# Substitutions in a nanobody against a bacterial methylase

The target is a bacterial methylase involved in ubiquinone/menaquinone biosynthesis.

Target sequence, possibly a single domain: MNPHVRKFQFIAPFYGLFFKPQVLGYSWVIKKHISELNIAGCETVLDLGSGTGAFGRCWQDLGYSVTAVDASPAMVQLCLKNGLQCLEQDFLEGLTFPDDHFDVVVSAYVAHGLPVADREKLYRESARVGKDLVLFHDFGGRSRFSISVIEKMEGSCYKEFIARAPGEMERSFRRVDALPLSSWTCWYICRP

Starting nanobody, numbered sequentially along the chain: QVKLEESGGGLVQAGGSLRLSCAASGRTDFISHMGWFRQTPGKERELVAAIHLGGDITHYADSVKGRFTISRDNAKSTVYLQMNSLKPEDTAVYYCAAATPAGSRFYWGPGTQVTVSS

Structure prediction before any mutation:
Amino acid sequence: MNPHVRKFQFIAPFYGLFFKPQVLGYSWVIKKHISELNIAGCETVLDLGSGTGAFGRCWQDLGYSVTAVDASPAMVQLCLKNGLQCLEQDFLEGLTFPDDHFDVVVSAYVAHGLPVADREKLYRESARVGKDLVLFHDFGGRSRFSISVIEKMEGSCYKEFIARAPGEMERSFRRVDALPLSSWTCWYICRP
Amino acid sequence: QVKLEESGGGLVQAGGSLRLSCAASGRTDFISHMGWFRQTPGKERELVAAIHLGGDITHYADSVKGRFTISRDNAKSTVYLQMNSLKPEDTAVYYCAAATPAGSRFYWGPGTQVTVSS
């Protein structure tokens, strides 16, 4: 079990308490920016590293057919309780889906917590199973001061992620656009 | 680290009003959500109201919709819960809570007692 999965396994019960507010926050961001994604006609979504399912639930509420995956059994149970189809899978082991199985792949706050080699696996598997779009909702944004404080809280190197991620993603995707959402949050809009 | 301090609790007659305040201090610029939970003895802590700080998007439990209003000041350091038309079943310890964007940290205040007498 990787350190990221072990960490969230321990604190999973507390995250369930804020599920509904998380859905509202994600929904606001999605409704504000969905036109930037050019996904008219897309029907299927994979929520990769779903956690509680809050991000995937927003896509489901918009009418998409959502499949969620997470490597943490505790998060899978929360995700199921929150009304999503959720499977226990680890993308580091390879996902069980065929190429281009989903129109859209989405992932919120997964990539920043991985070492470089594991991020590259995330990008390759996302590009493999995603047909039209891969969307990363993750750290980035307008202010580097805020990112330094987050690094102390999360135990990972967010500055390194933010500096390197677009270049890393370009090795697996035809096009990568970074859309700042706030002082510390960004959409990485990736075209397979 | 984030520290939360509630104030404004107390005893009030049914039908009355109270305003709870939650002052956040420390590294508050990384908080994505703040909210209020309540707990009665022998029951689980339940969400009352929450606010997403990026867009000021609010959420309310069904039991308080139309009676309670969550808001924040422009400096984003204080969150309020205006509680109107209070009922005896609103009696509880009310906790302020805050969460970071990645969900890695979840902070609680010490709680403030609200007692609604009939």

The structures and binding changes described here are computational predictions, not experimental observations.

## A102→F

The first candidate carries A102→F in the nanobody's CDR3 and is predicted to bind worse than the starting design. Neither molecule settles into a reliable position on the target, so there are no contacts to explain the difference. The starting design remains the template, the best design so far, on which the next candidate is built.

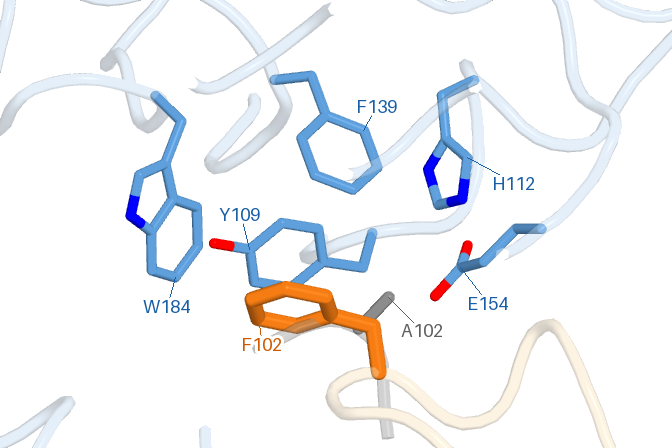
A102→F near target Y109, H112, F139, E154 and W184, with the old side chain in gray, the new one in orange and target residues in blue. The close-ups each come from a single predicted structure, whose polar contacts are dashed; only those that persist from model to model count as bonds in the text.

## G55→I

With G55→I in CDR2, predicted binding improves. The nanobody now has a credible placement, in which I55 lies against W28 on a target helix. Glycine has no side chain to offer a tryptophan ring, whereas isoleucine brings a branched hydrocarbon surface, which plausibly helps anchor the loop. This candidate becomes the template.

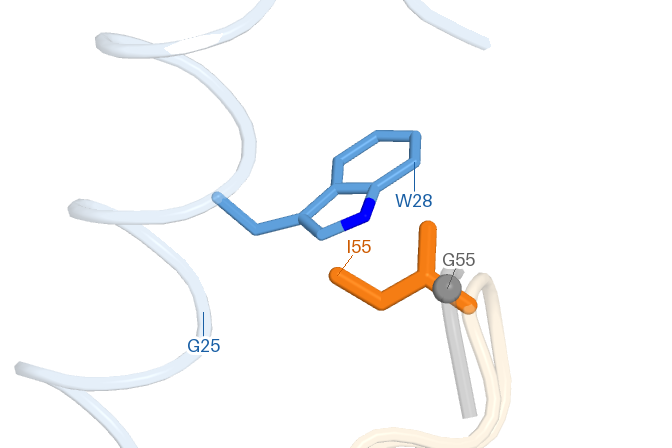
G55→I with target G25 and W28.

## I31→L and G35→R

Making I31→L and G35→R together in CDR1 gives a candidate predicted to bind far worse. In the template, I31 grazes target W184 and G35 grazes target F18; after the substitutions, the complex has no dependable arrangement. A long, charged arginine may be hard to accommodate beside F18, but its effect cannot be separated from that of the leucine. Neither is kept.

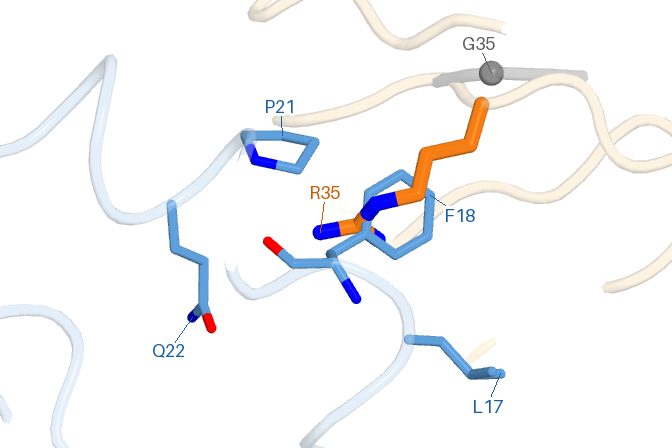
G35→R, overlaid on the template's pose, with target L17, F18, P21 and Q22.

## F106→E

The CDR3 substitution F106→E is predicted to bind better. F106 rests against target F14, Y15, L17 and F18, while the glutamate retains only Y15 and F18. Elsewhere, nanobody R27 picks up target M153, and nanobody A50 loses target F18.

Less hydrophobic contact would ordinarily be a cost, and these changes do not readily explain the gain. In a later template, E106 hydrogen-bonds to the backbone of target G16, which suggests that this loop has room for a polar partner. E106 is carried forward.

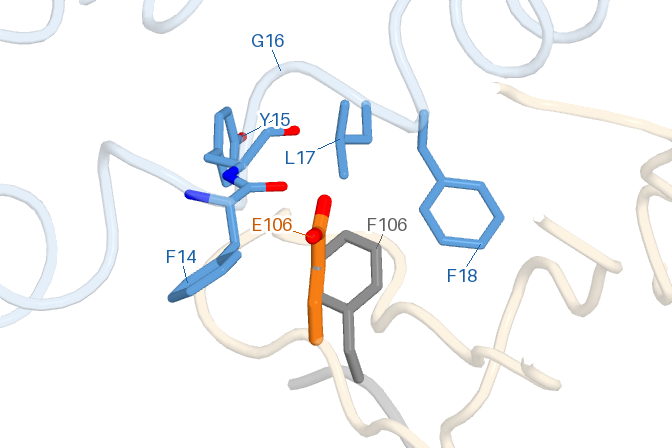
F106→E beside target F14, Y15, G16, L17 and F18.

## H33→L

Predicted binding is far worse with H33→L in CDR1. The histidine sits against target F18, P21 and Q22 and hydrogen-bonds to the backbone of P21. With leucine, the nanobody can no longer be placed with confidence. Leucine has neither the flat ring nor a nitrogen to donate that bond, and either loss could matter. The template keeps H33.

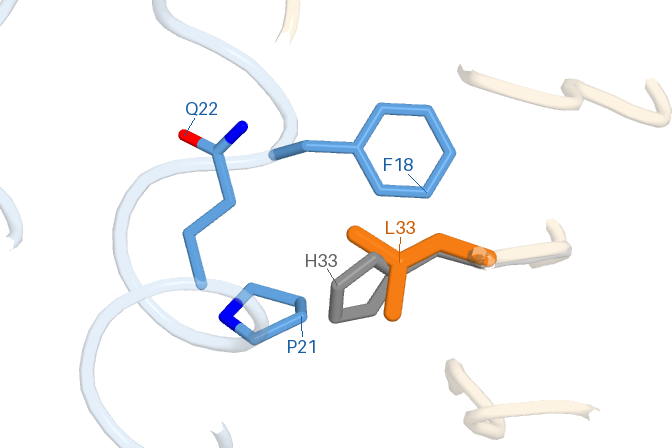
H33→L, overlaid on the template's pose, with target F18, P21 and Q22.

## G54→D

The candidate with G54→D in CDR2 is predicted to bind better. Glycine makes no persistent contact here, but the aspartate hydrogen-bonds to S182 in a target loop. In CDR1, F30 gains target Y158 while R27 lets go of target V149. A short carboxylate is a good acceptor for nearby hydroxyl or amide groups, so the new bond is a likely source of the gain. D54 joins the template.

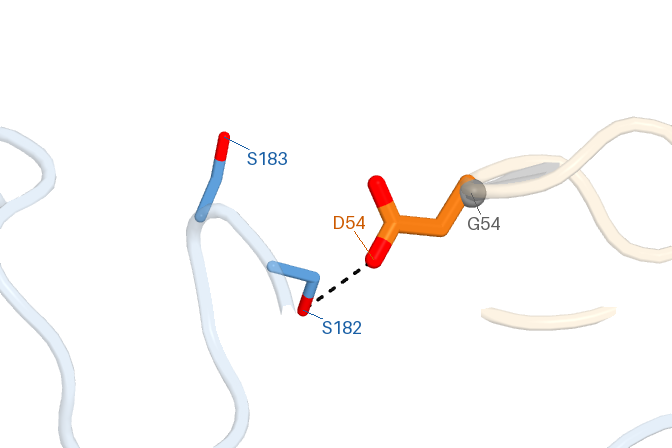
G54→D with target S182 and S183.

## S32→G and A102→S

Pairing S32→G in CDR1 with A102→S in CDR3 improves predicted binding. Position 32 has no lasting contact with the target before or after. A102 only brushes target Y109, whereas S102 hydrogen-bonds through its own backbone to target Q22. Nanobody F30 and L53 also both come to rest on target W184.

Since the new bond does not use the serine hydroxyl, the benefit may come from how the loops sit, perhaps helped by glycine's flexibility. Neither substitution is tested alone, so the credit belongs to the pair, and both enter the template.

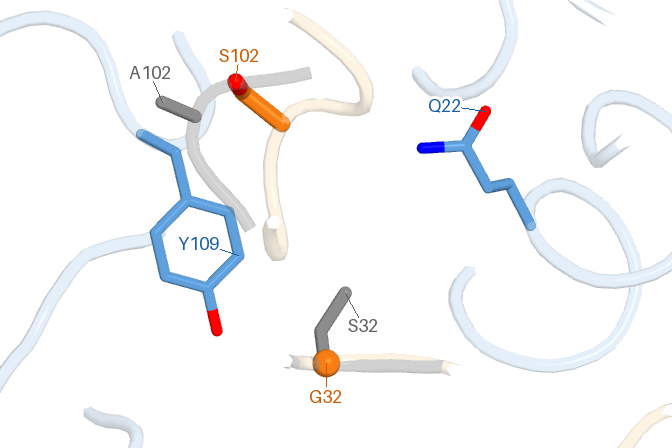
A102→S and S32→G with target Q22 and Y109, the previous nanobody overlaid on the new pose.

## I31→L

On its own, I31→L in CDR1 is predicted to bind worse. The isoleucine's light touch on target W184 disappears, nanobody L53 loses W184 too, and D54 gives up its hydrogen bonds to target W184 and T185. New contacts from nanobody H59 to target K20 and from S102 to target Y109 apparently do not compensate. Moving the side chain's branch point may disturb the way CDR1 supports CDR2. I31 stays.

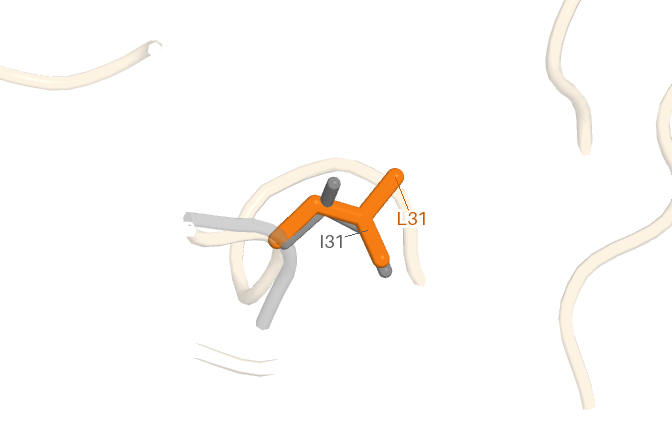
I31→L, with the template overlaid on the new pose and no target residue near enough to be drawn.

## G103→F

Putting G103→F into CDR3 worsens predicted binding. The glycine's backbone hydrogen-bonds to target Y15; the phenylalanine instead presses against target Y15, F18 and Q22, and the nanobody shifts. H33 loses its packing against target F18, P21 and Q22, although D54, H59 and P101 find new contacts with target S183, K20 and W184, respectively. The added ring seems to compete for surface that H33 already uses well. The template is unchanged.

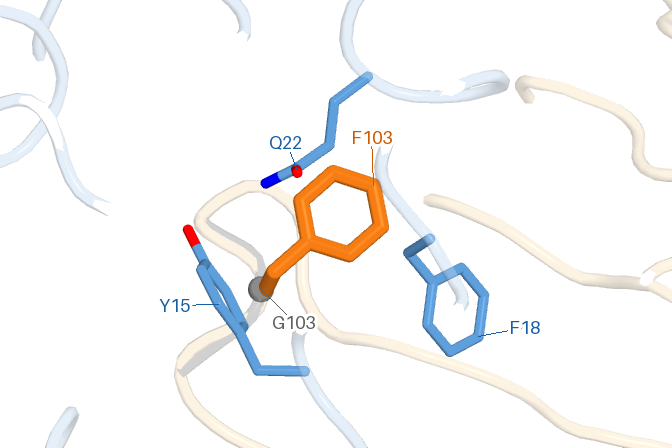
G103→F with target Y15, F18 and Q22, the template overlaid on the new pose.

## L53→V

Shortening a CDR2 side chain with L53→V gives a candidate predicted to bind worse. Leucine reaches target W184, while valine holds no steady contact. The neighbours suffer as well: D54 loses its hydrogen bond to W184, and I55 its contact with target G25. Valine is probably too short to hold this loop against the tryptophan, and it is not adopted.

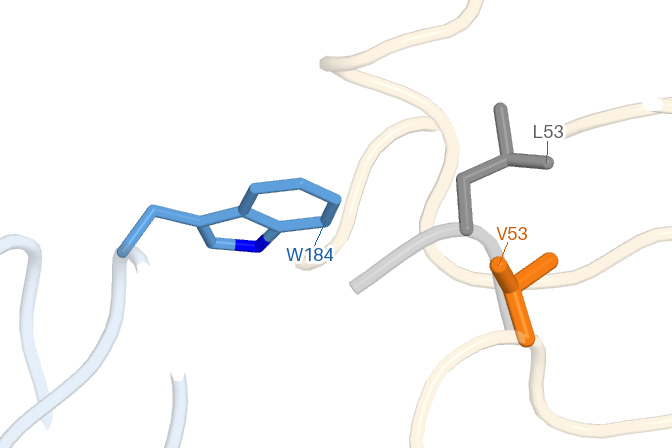
L53→V beside target W184.

## L53→F

A larger residue at the same position, L53→F, is also predicted to bind worse. The phenylalanine only skims target W184. Nanobody F30 loses W184, and H33 loses its packing with target P21 and Q22, while P101 gains W184 and S102 gains target Y109. Taken with the valine result, this suggests that leucine's particular size and shape matter more than hydrophobicity alone. L53 is retained.

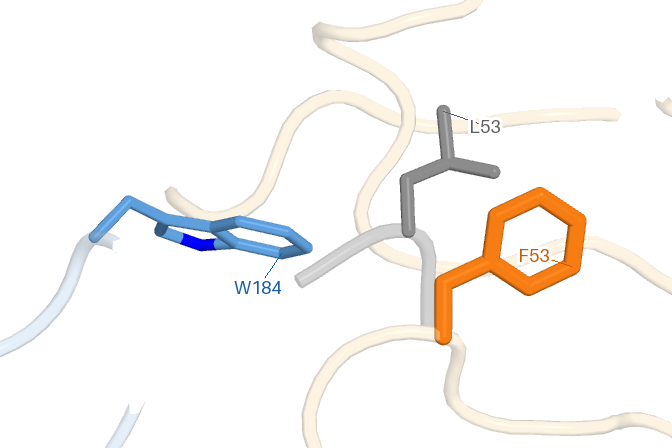
L53→F beside target W184.

## F30→W

With F30→W in CDR1, the model predicts worse binding. F30 nestles among target F139, I150, Y158 and W184, and its backbone hydrogen-bonds to target E154. Tryptophan keeps I150 and W184 and adds M153, but loses F139, Y158 and the hydrogen bond.

CDR2 loosens too, with L53, D54 and I55 losing target W184, T185 and G25, respectively, though P101 and S102 gain target W184 and Y109. The indole appears too large to sit where the phenyl ring does. The template keeps F30.

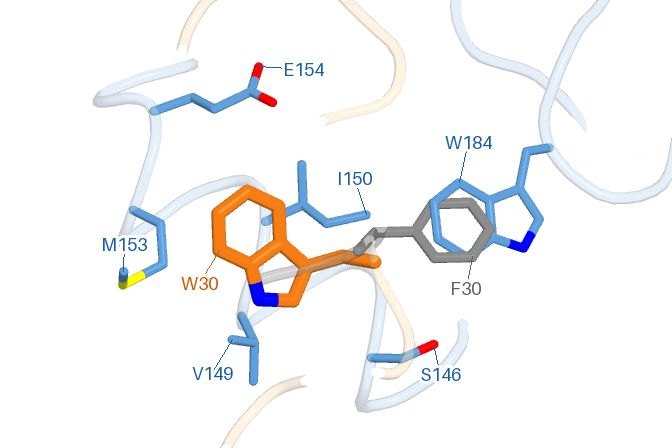
F30→W among target S146, V149, I150, M153, E154 and W184, with the template overlaid on the new pose.

## H33→F and E106→V

The combination of H33→F in CDR1 and E106→V in CDR3 is predicted to bind worse. F33 preserves the packing against target F18, P21 and Q22 but cannot make histidine's hydrogen bond to the P21 backbone. V106 just touches target F18, giving up glutamate's contact with target Y15 and its bond to the G16 backbone.

Nanobody L53 and D54 also lose interactions with target W184, and G103 loses its bond to target Y15, while H59 and S102 gain target K20 and Y109. Both substitutions remove a hydrogen-bonding side chain, so either could be responsible, and neither is carried forward.

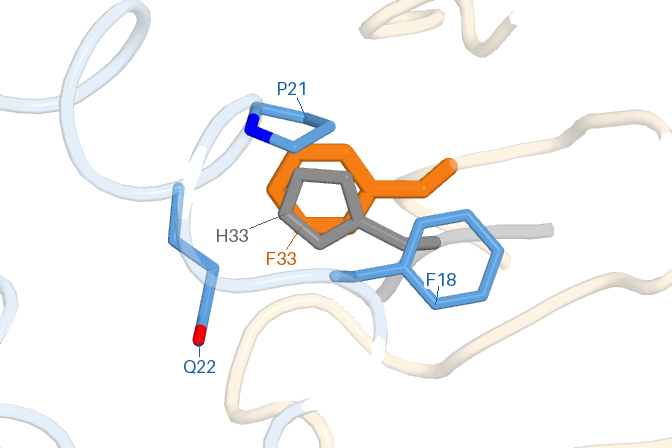
H33→F with target F18, P21 and Q22.

## D54→Y

Predicted binding becomes far worse with D54→Y in CDR2. In the current template, the aspartate hydrogen-bonds to target S182, W184 and T185 and also lies against W184. Tyrosine keeps only the packing. Nanobody A50, L53 and I55 lose target F18, W184 and G25, respectively. A bulky ring with a distant hydroxyl presumably cannot reproduce the close grip of a carboxylate. D54 stays.

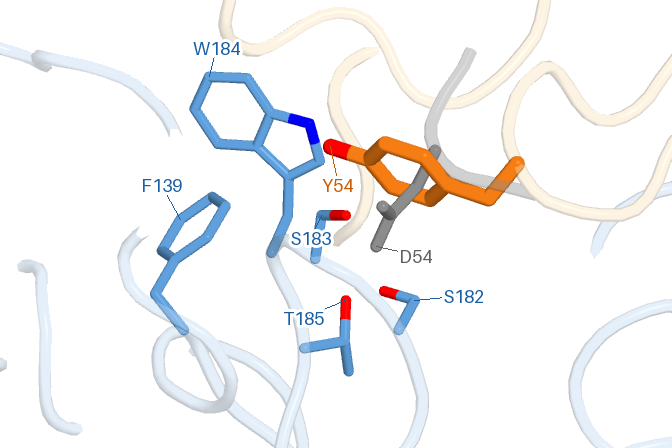
D54→Y with target F139, S182, S183, W184 and T185.

## D54→K

The D54→K candidate is likewise predicted to bind far worse. Lysine touches target W184 but makes none of the aspartate's hydrogen bonds. The nanobody shifts, F30 and L53 lose W184, and A50 loses target F18. Lysine is long and donates hydrogen bonds rather than accepting them. Together with the glycine and tyrosine results, this points to a site that prefers a compact acceptor. The template stands.

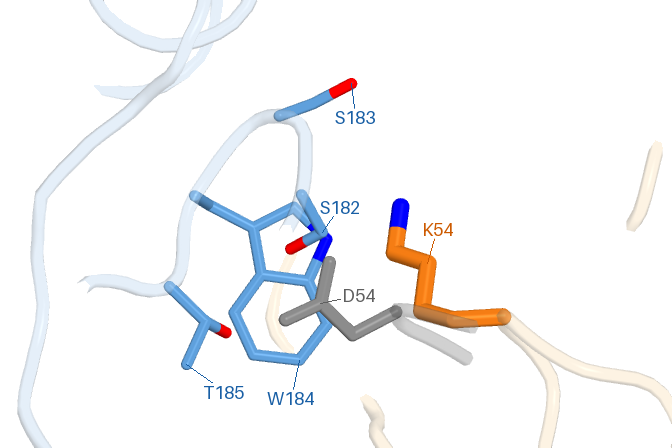
D54→K with target S182, S183, W184 and T185.

## The final design

The best design overall combines S32→G, G54→D, G55→I, A102→S and F106→E. It is predicted to bind far better than the starting nanobody, and its interface is modelled with confidence.

Final sequence: QVKLEESGGGLVQAGGSLRLSCAASGRTDFIGHMGWFRQTPGKERELVAAIHLDIDITHYADSVKGRFTISRDNAKSTVYLQMNSLKPEDTAVYYCAAATPSGSREYWGPGTQVTVSS

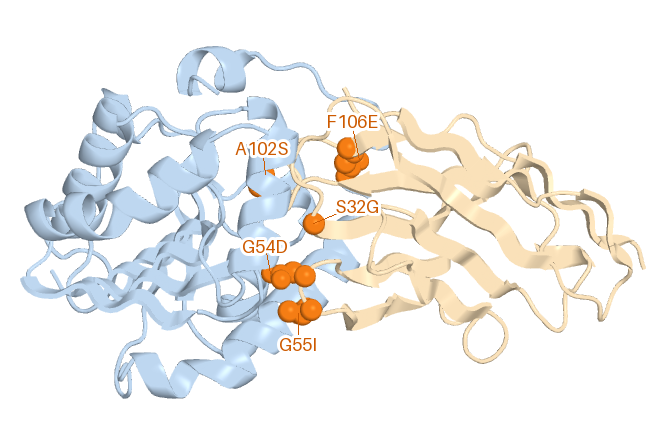
The whole final complex, with the target in pale blue, the nanobody in pale orange and side chains that differ from the start as orange spheres.

## What this target wants from a binder

The predictions favor hydrophobic cover over the target's F14–W28 stretch. Nanobody I55 and I57 lie on target W28, and L47 and H59 on target P21. Framework F37, R45 and W108 meet target L17, while the small A50, A97 and A99 gather around target F18. Of these nanobody positions only 55 is varied, and there isoleucine is preferred to glycine. Next to them, histidine at 33 offers both a ring and a hydrogen bond to the target backbone.

Around target W184, the predictions favor a close fit: phenylalanine at nanobody position 30, isoleucine at 31, leucine at 53 and, especially, aspartate at 54 to bond with target S182, W184 and T185. In CDR3, they favor backbone hydrogen bonds from P101 and S102 to target Q22 and from G103 and S104 to target Y15, with glutamate at 106 reaching target G16.

The changes to avoid, on these predictions, are extra bulk at nanobody positions 30, 53 and 103, a shorter side chain at 53, and purely hydrophobic residues at 33 or 106. The largest predicted losses come from leucine at 33, tyrosine or lysine at 54, and the pairing of leucine at 31 with arginine at 35.